Scientist: The target is an antibiotic biosynthesis monooxygenase from Halobacteria. Its site spans helices and loops, mixing acidic and hydrophobic side chains, and the binder is a nanobody.

The target sequence is: MSGNGADDGDDLIVRVWHGWTDPEDADAYEQFLADPDDGLLATMSGEGFLGSDLLRRDAGEEVEFVTQIWFSNYDAVREFAGENYENAHVPEPARELLARWDDEATHYHCRASQRR

The starting nanobody is: EVKLVESGGGLVQPGGSLRLSCAASGGIYRNIYMGWYRQTPGKQRDLVADITLRGSTNYGDSVKGRFTISRDNTKNTVYLQMNSLKPEDTAVYYCARIKILYSYDGGKTVDYWGQGTQVTVSS

Computed backbone of the complex, before any changes:
């Protein structure tokens, strides 16, 4: 089933995915993803890749991480995630650190953005 | 910067043992995925073993059951225990920091190599 409407060429696409760690693994997972030199998110490149955000929420028994990866269009999403782009692909080092994660990522058209 | 320094190579008779060490700089969170590769003249560097921060391991088929990779995260050091050595294990052994490519078809690549240490197995 088509994942977007007929007029999606102008909107940026954000890919949103959730994972959770036990508290003792949270700092290691964050470092794995977000180290500015060597983190997994820092290794992303390509013309259609526009950036990422890593969000963290400490909730006592678990720590939630949300990745938001910004793409110029769905072609860029497919280049990153393959044709079945809603599936999450979790590399082995991440699987060791995560307690649980979503099987799929959710994609949104960015309709408005305001930053100070 | 990550810097990798190997030690422990040498000459050994068939059936003997050696233990290689690789001291890494840059803290353990920059060295999550580490490995050993080896190279004989005229060939590419082949994976011998790799290990994650939490201790999950993977071995090349020719060394399974004979070699053991391990790490000491308090020393940021990775070890390769090589037992039952054979002449075909003769090679230069390289410590490596392994980088994961973030994509659905991602692979692994080495972005830092040590200088290498010679292991020679001969009678």
């Amino acid at each position: 089933m088509s994942g977007n409407g007929a007029d999606d060429g102008d909107d940026l696409i954000v890919r949103v995915w959730h994972g959770w760690t036990d508290p003792e693994d949270a700092d290691a997972y964050e470092q794995f993803l977000a180290d500015p030199d060597d983190g997994l998110l820092a290794t992303m490149s390509g013309e259609g890749f526009l950036g990422s955000d890593l969000l963290r929420r400490d909730a006592g028994e678990e720590v939630e991480f949300v990745t938001q990866i910004w793409f110029s269009n769905y072609d860029a999403v497919r280049e990153f995630a393959g044709e079945n782009y809603e599936n999450a692909h979790v590399p082995e080092p991440a699987r060791e650190l995560l307690a649980r994660w979503d099987d799929e990522a959710t994609h949104y058209h960015c309709r408005a953005s305001q930053r100070r | 910067e990550v810097k990798l320094v190997e030690s422990g190579g040498g000459l050994v008779q068939p059936g003997g043992s050696l233990r290689l060490s690789c001291a890494a700089s840059g803290g353990i969170y920059r060295n999550i995925y580490m490995g050993w590769y080896r190279q004989t003249p005229g060939k590419q560097r082949d994976l011998v073993a790799d290990i994650t921060l939490r201790g999950s391991t993977n071995y090349g088929d020719s060394v399974k059951g004979r070699f053991t990779i391990s790490r000491d995260n308090t020393k940021n050091t990775v070890y390769l225990q090589m037992n039952s050595l054979k002449p075909e294990d003769t090679a230069v052994y390289y410590c490596a920091r392994i980088k994961i490519l973030y994509s659905y078809d991602g692979g692994k690549t080495v972005d830092y190599w040590g200088q290498g240490t010679q292991v020679t197995v001969s009678s």

Colleague: Every structure and binding effect here is a computed prediction rather than a laboratory measurement. Numbering runs sequentially along each chain, not by an antibody scheme. Each mutant is compared with the parent sequence, meaning the best design so far.

Scientist: Would a mutant with R30K in CDR1 and S103G in CDR3 bind less well than the starting nanobody?

Colleague: No, it is predicted to bind better, and both mutations are kept. Binder R30 forms salt bridges with target D37 and D38, whereas K30 pairs with D35 in the same acidic loop. Binder position 103 only grazes the target either way, and binder S56 gains a hydrogen bond to target E92. Neither mutation can take the credit alone.

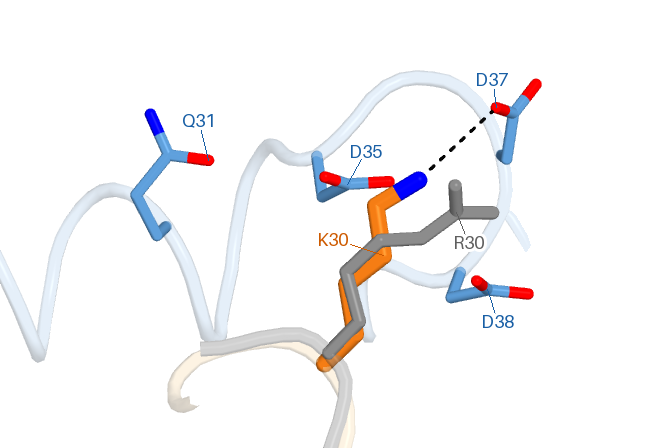
R30K beside target Q31, D35, D37 and D38, with the old side chain gray, the new one orange and target residues blue. In every panel, a dashed line is a polar contact in that particular model; some don't hold up in repeat predictions, and the text doesn't count them.

Scientist: Would R54Y in CDR2 with R97Y in CDR3 be expected to raise or lower binding?

Colleague: Lower it sharply, by prediction. In the parent sequence, R54 forms a salt bridge with target D25, and R97 with target D38. The mutant cannot be placed reliably, plausibly because neutral tyrosines cannot replace those charge pairs.

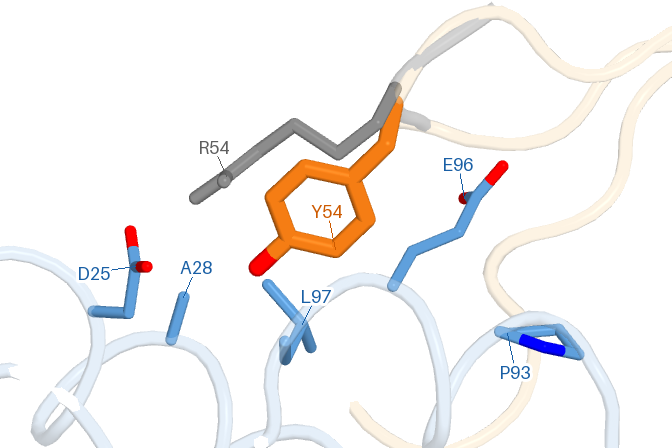
R54Y overlaid on the parent pose, near target D25, A28, P93, E96 and L97.

Scientist: Evaluate T52K in CDR2: better binder, worse binder, or equivalent?

Colleague: A far worse binder, as modelled. Binder T52 rests against target E96 and hydrogen-bonds to it. Lysine might seem a natural partner for glutamate, yet no dependable pose emerges. The position may need a short side chain more than an opposite charge.

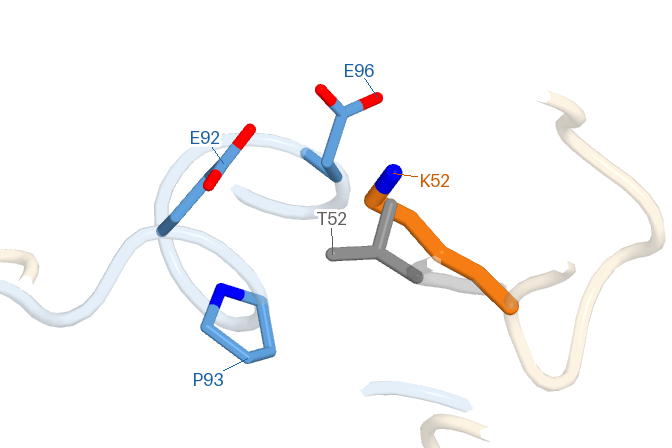
T52K with target E92, P93 and E96.

Scientist: What would you expect L53T in CDR2 with Y104A in CDR3 to do to binding, if anything?

Colleague: I would expect them to weaken it greatly. Binder L53 only brushes target E96, but binder Y104 lies against target A81, G82 and H89, with a backbone hydrogen bond to F80. Losing the ring may be costly, though the mutant's pose is uncertain and the mutations are not separated.

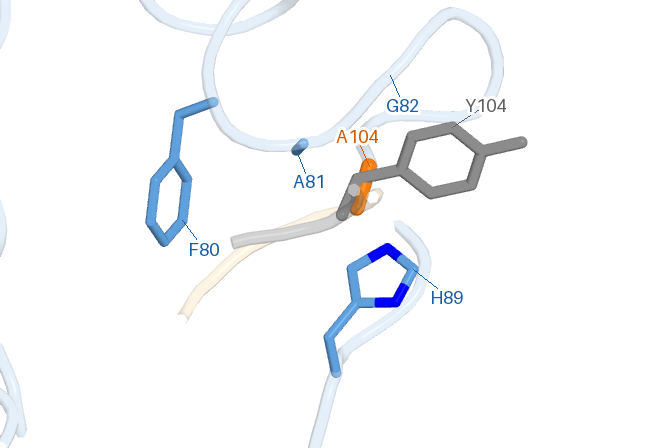
Y104A with target F80, A81, G82 and H89.

Scientist: How would you characterise the impact of I32L in CDR1 plus G103F on the bound state?

Colleague: It is predicted to be destabilised. Binder L32 meets target F32 just as isoleucine does, and binder F103 only skims target E79, F80 and H89. These contacts do not explain the loss.

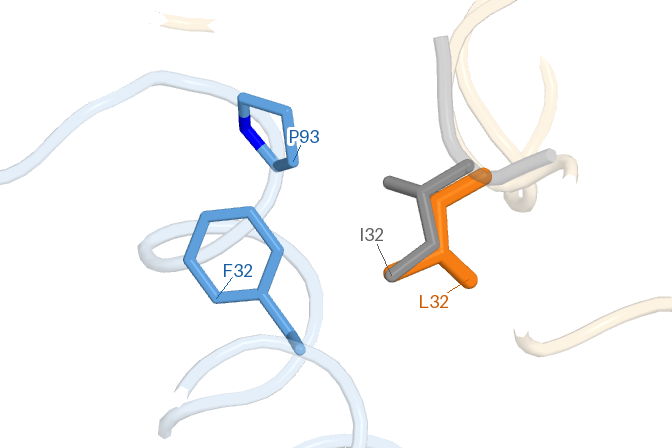
I32L with target F32 and P93.

Scientist: Can you tell me whether G103N damages the interface?

Colleague: No, predicted binding holds about level. The asparagine settles against target F80, which glycine hardly reaches, but the added contact brings no evident benefit. The parent sequence keeps G103.

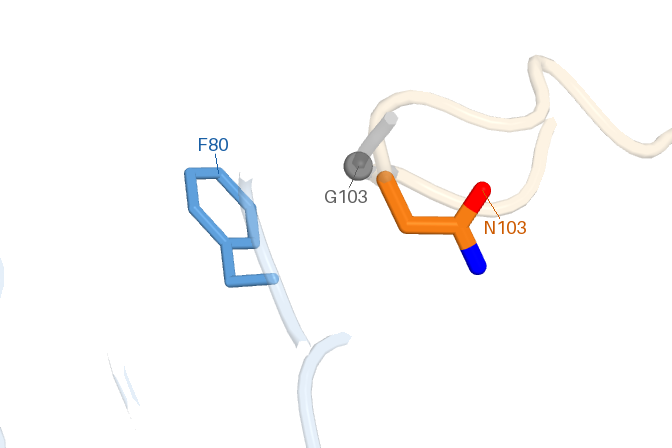
G103N beside target F80.

Scientist: Would a mutant with G106F and D111S, both in CDR3, bind less well than the parent sequence?

Colleague: No, it is predicted to bind better, and both are carried forward. Binder G106 has no consistent contact, while F106 lies against target L40, H89 and P91. Binder D111 puts a negative charge near target D38, whereas S111 hydrogen-bonds to it. Binder K99 also gains contact with target D38, and binder L101 and Y102 with target T43. Added nonpolar burial and relief of repulsion could both contribute.

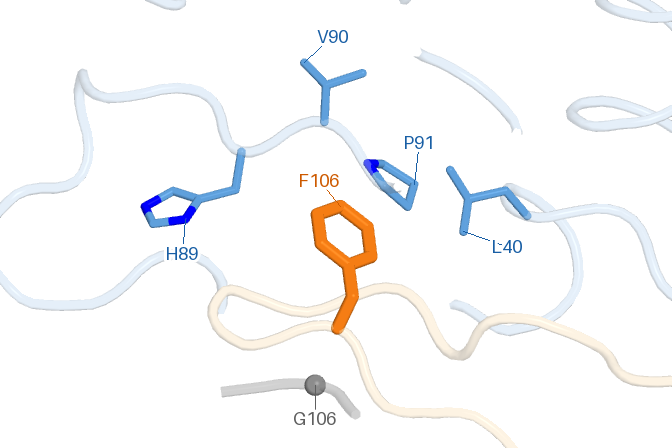
G106F with target L40, H89, V90 and P91.

Scientist: Would Y29F in CDR1 with L101S in CDR3 raise or lower binding?

Colleague: Lower it, according to the prediction. Binder F29 keeps tyrosine's contacts with target D27, A28 and Q31. Binder S101, however, loses leucine's packing against target T43, and binder K30 stops packing against target D35. The smaller side chain at 101 is a plausible cause, though it is not isolated.

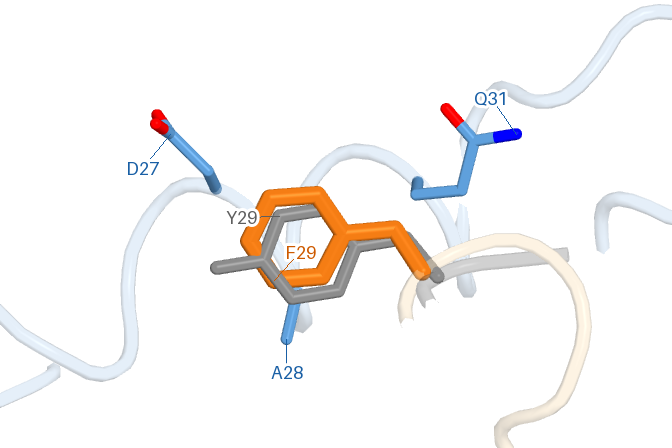
Y29F with target D27, A28 and Q31.

Scientist: Evaluate S56R in CDR2 with L101P: better, worse, or equivalent?

Colleague: Far worse in predicted binding. Binder R56 trades serine's hydrogen bonds to target E92 and E96 for a salt bridge with E92. Binder P101 loses the packing against target T43, and binder K30 loses its salt bridge with target D35. Proline restricts the backbone and may distort CDR3, but either mutation could be responsible.

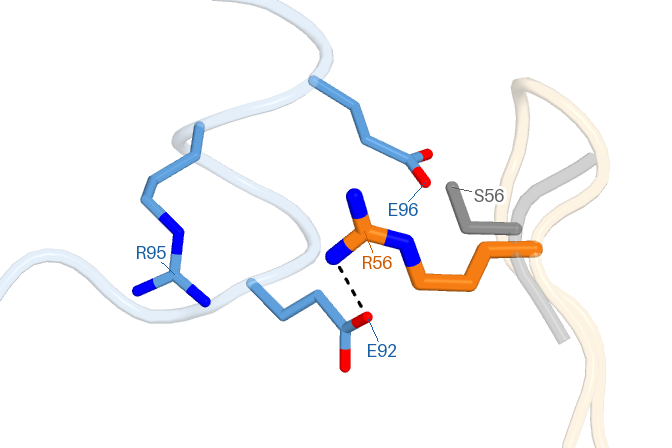
S56R with target E92, R95 and E96.

Scientist: What would you expect L53W to do to the strength of binding?

Colleague: I would expect it to weaken binding. Binder L53 sits at the fringe near target A28, and tryptophan makes only glancing contact with target A28 and L97. Meanwhile, the contacts of binder Y29 and K30 rearrange, suggesting that the large ring disturbs CDR1 without gaining a useful hold itself.

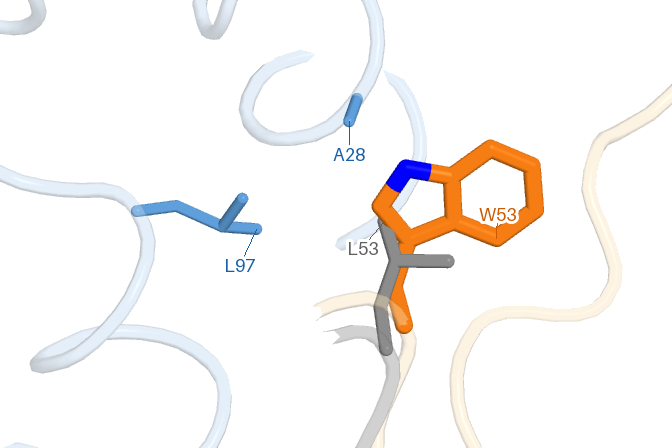
L53W with target A28 and L97.

Scientist: How would R97L with S111E affect the bound state?

Colleague: The modelled bound state is heavily destabilised. Binder R97 and S111 both engage target D38, by a salt bridge and a hydrogen bond respectively. The mutant has no trustworthy pose, but removing a positive charge and adding a negative one beside an aspartate probably creates repulsion.

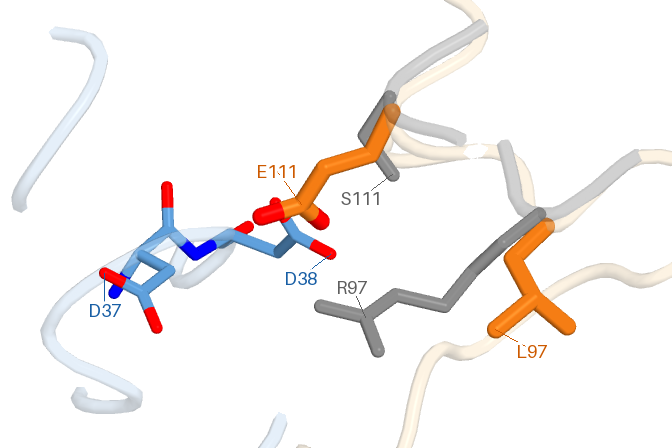
R97L and S111E overlaid on the parent pose, near target D37 and D38.

Scientist: Does L53N, together with Y102T in CDR3, damage the interface?

Colleague: Yes, predicted binding suffers badly. Binder L53 is peripheral, but binder Y102 nestles among target L40, L41, M44, I69 and F80. Threonine is probably too small to fill that hydrophobic pocket. With paired mutations and no reliable pose, that remains an inference.

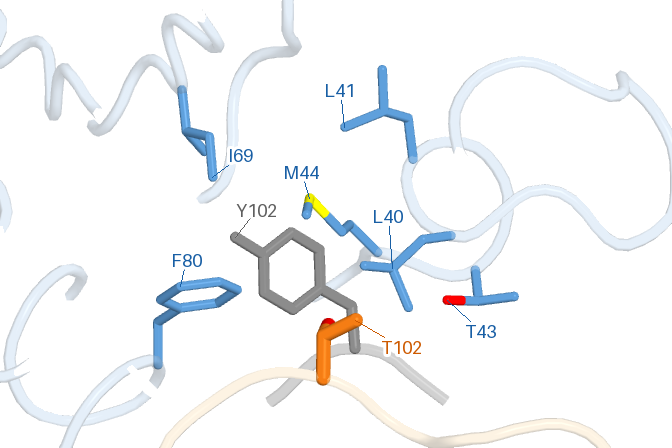
Y102T with target L40, L41, T43, M44, I69 and F80.

Scientist: Would the CDR3 mutant with I100P and Y102F bind less well than the parent sequence?

Colleague: Yes, far less well, as computed. Binder P100 still meets target F32, L40 and P91. Binder F102 stays in the pocket but loses its backbone hydrogen bond to target T43. Binder L101 and F106 also lose their packing against target T43 and L40 respectively, so the loop's shape may be altered.

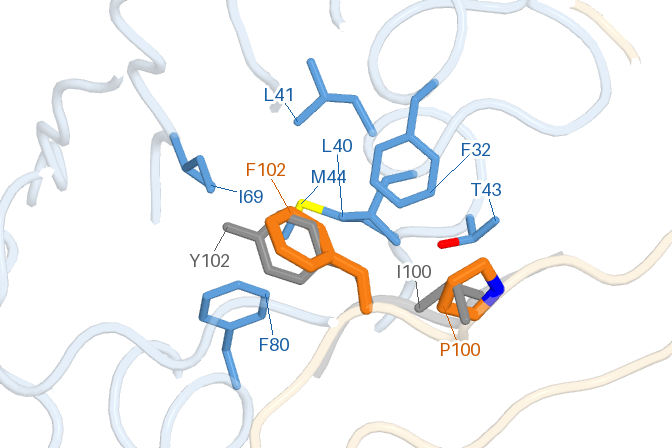
I100P and Y102F with target F32, L40, L41, T43, M44, I69 and F80.

Scientist: Would S111N alone be expected to raise or lower binding?

Colleague: It is expected to lower it. Both serine and asparagine hydrogen-bond to target D38, so the contacts leave the difference unexplained. The smaller serine may simply fit more easily.

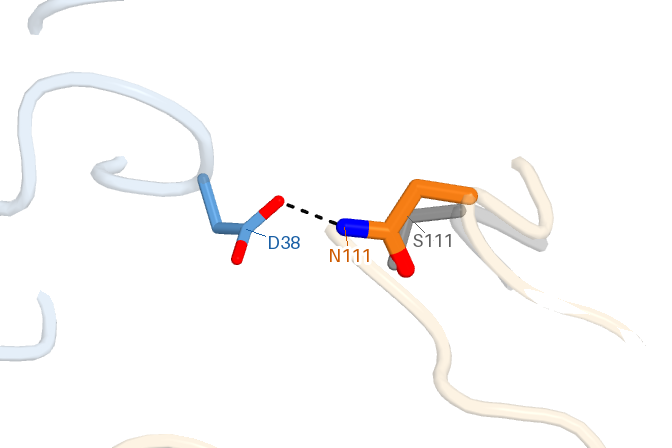
S111N beside target D38.

Scientist: Evaluate Y104R: better binder, worse binder, or equivalent?

Colleague: A better binder by prediction, so R104 joins the parent sequence. It gives up tyrosine's packing against target A81 and G82, keeps the backbone hydrogen bond with target F80, and adds a salt bridge to target E79. Reaching that carboxylate with a long, positive side chain probably explains the gain, although CDR1 contacts shift too.

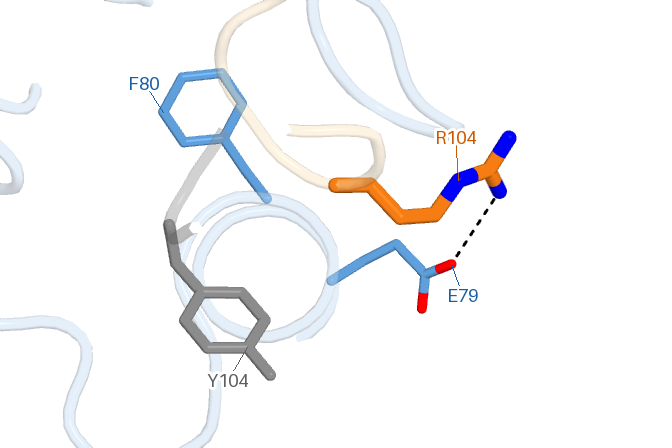
Y104R near target E79 and F80, with the earlier binder overlaid on the mutant's pose.

Scientist: What would you expect K30N to do to binding, if anything?

Colleague: Essentially nothing, the prediction says, and K30 stays. In this parent sequence, K30 touches target A28 and hydrogen-bonds through its backbone to target Q31. Asparagine loses the former and keeps the latter, suggesting that a positive charge is dispensable here.

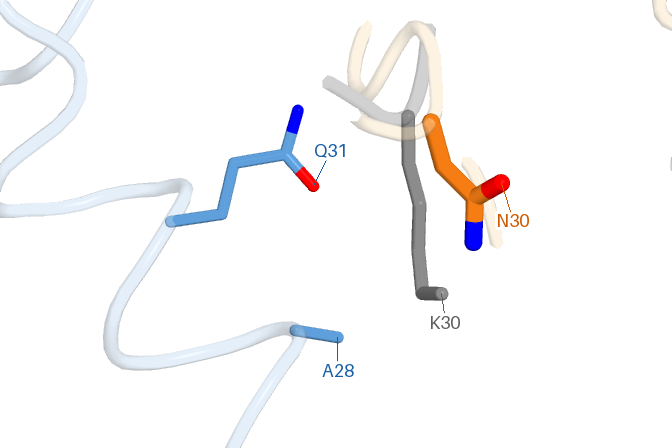
K30N with target A28 and Q31.

Scientist: How would you characterise the impact of Y102F with S111D on the bound state?

Colleague: It is predicted to be strongly destabilised. Binder F102 remains in the pocket but lacks the hydroxyl that, in this parent sequence, bonds to the backbone of target H89. Binder D111 replaces a hydrogen bond to target D38 with a like charge. Either could hurt, and new salt bridges from binder K30 to target D35 and D38 apparently do not compensate.

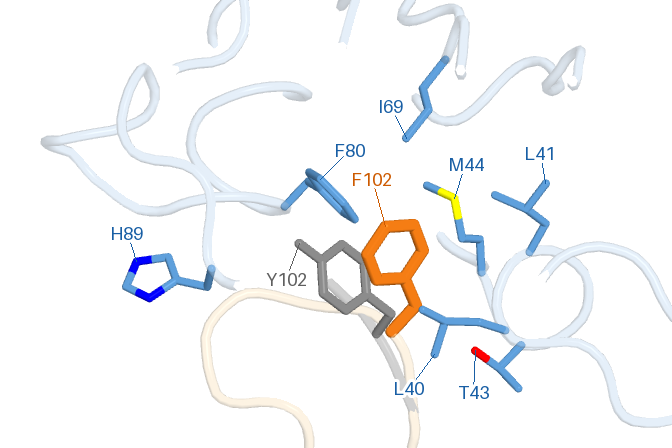
Y102F with target L40, L41, T43, M44, I69, F80 and H89.

Scientist: Can you tell me whether R97I with S111N damages the interface?

Colleague: Yes, computed binding suffers greatly. Binder R97 forms salt bridges with target D35 and D38, while I97 makes no lasting contact. Binder N111 still hydrogen-bonds to target D38. S111N alone costs less in the previous parent sequence, which suggests that losing the arginine adds to the harm.

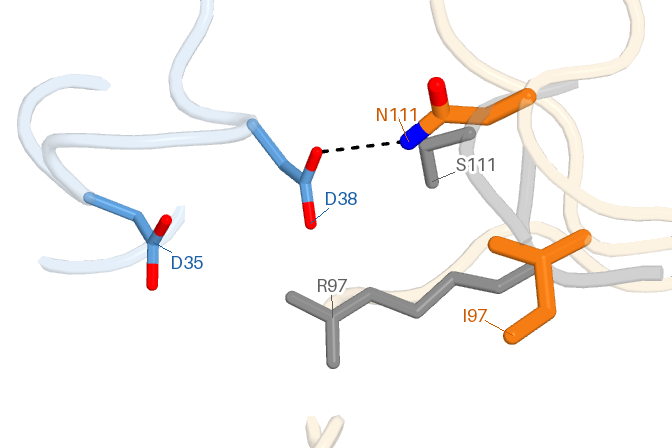
R97I and S111N with target D35 and D38.

Scientist: Which design comes out best overall?

Colleague: The one carrying R30K, S103G, Y104R, G106F and D111S. It is predicted to bind far better than the start, with moderate confidence in its modelled interface.

Its sequence is: EVKLVESGGGLVQPGGSLRLSCAASGGIYKNIYMGWYRQTPGKQRDLVADITLRGSTNYGDSVKGRFTISRDNTKNTVYLQMNSLKPEDTAVYYCARIKILYGRDFGKTVSYWGQGTQVTVSS

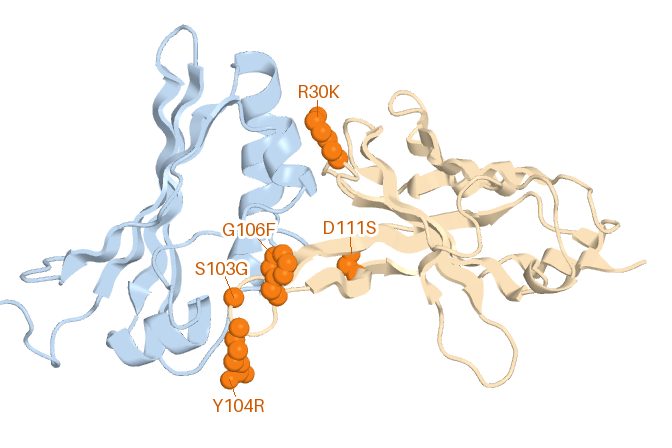
The whole final complex, with the target pale blue, the binder pale orange and side chains that differ from the start as orange spheres.

Scientist: So what does this target want from a binder?

Colleague: The predictions favor a hydrophobic CDR3 core surrounded by partners for the target's acids. Binder I100, Y102 and F106 cover the surface around target F32, L40, M44, F80 and P91, while binder L101 rests on target T43. Around them, arginines at binder 54, 97 and 104 pair with target D25, D35/D38 and E79 respectively. Small hydroxyl side chains suit binder 52 and 111, facing target E96 and D38. Single mutations support the choices at 52, 104 and 111, while the others rest on paired mutations and contacts. Binder 30 and 103 both tolerate asparagine.

The predictions disfavor lysine at binder 52, tryptophan at 53 and asparagine at 111. With less certainty about individual causes, they also argue against acids near target D38, proline at binder 100 or 101, and giving up the binder's R97 or Y102.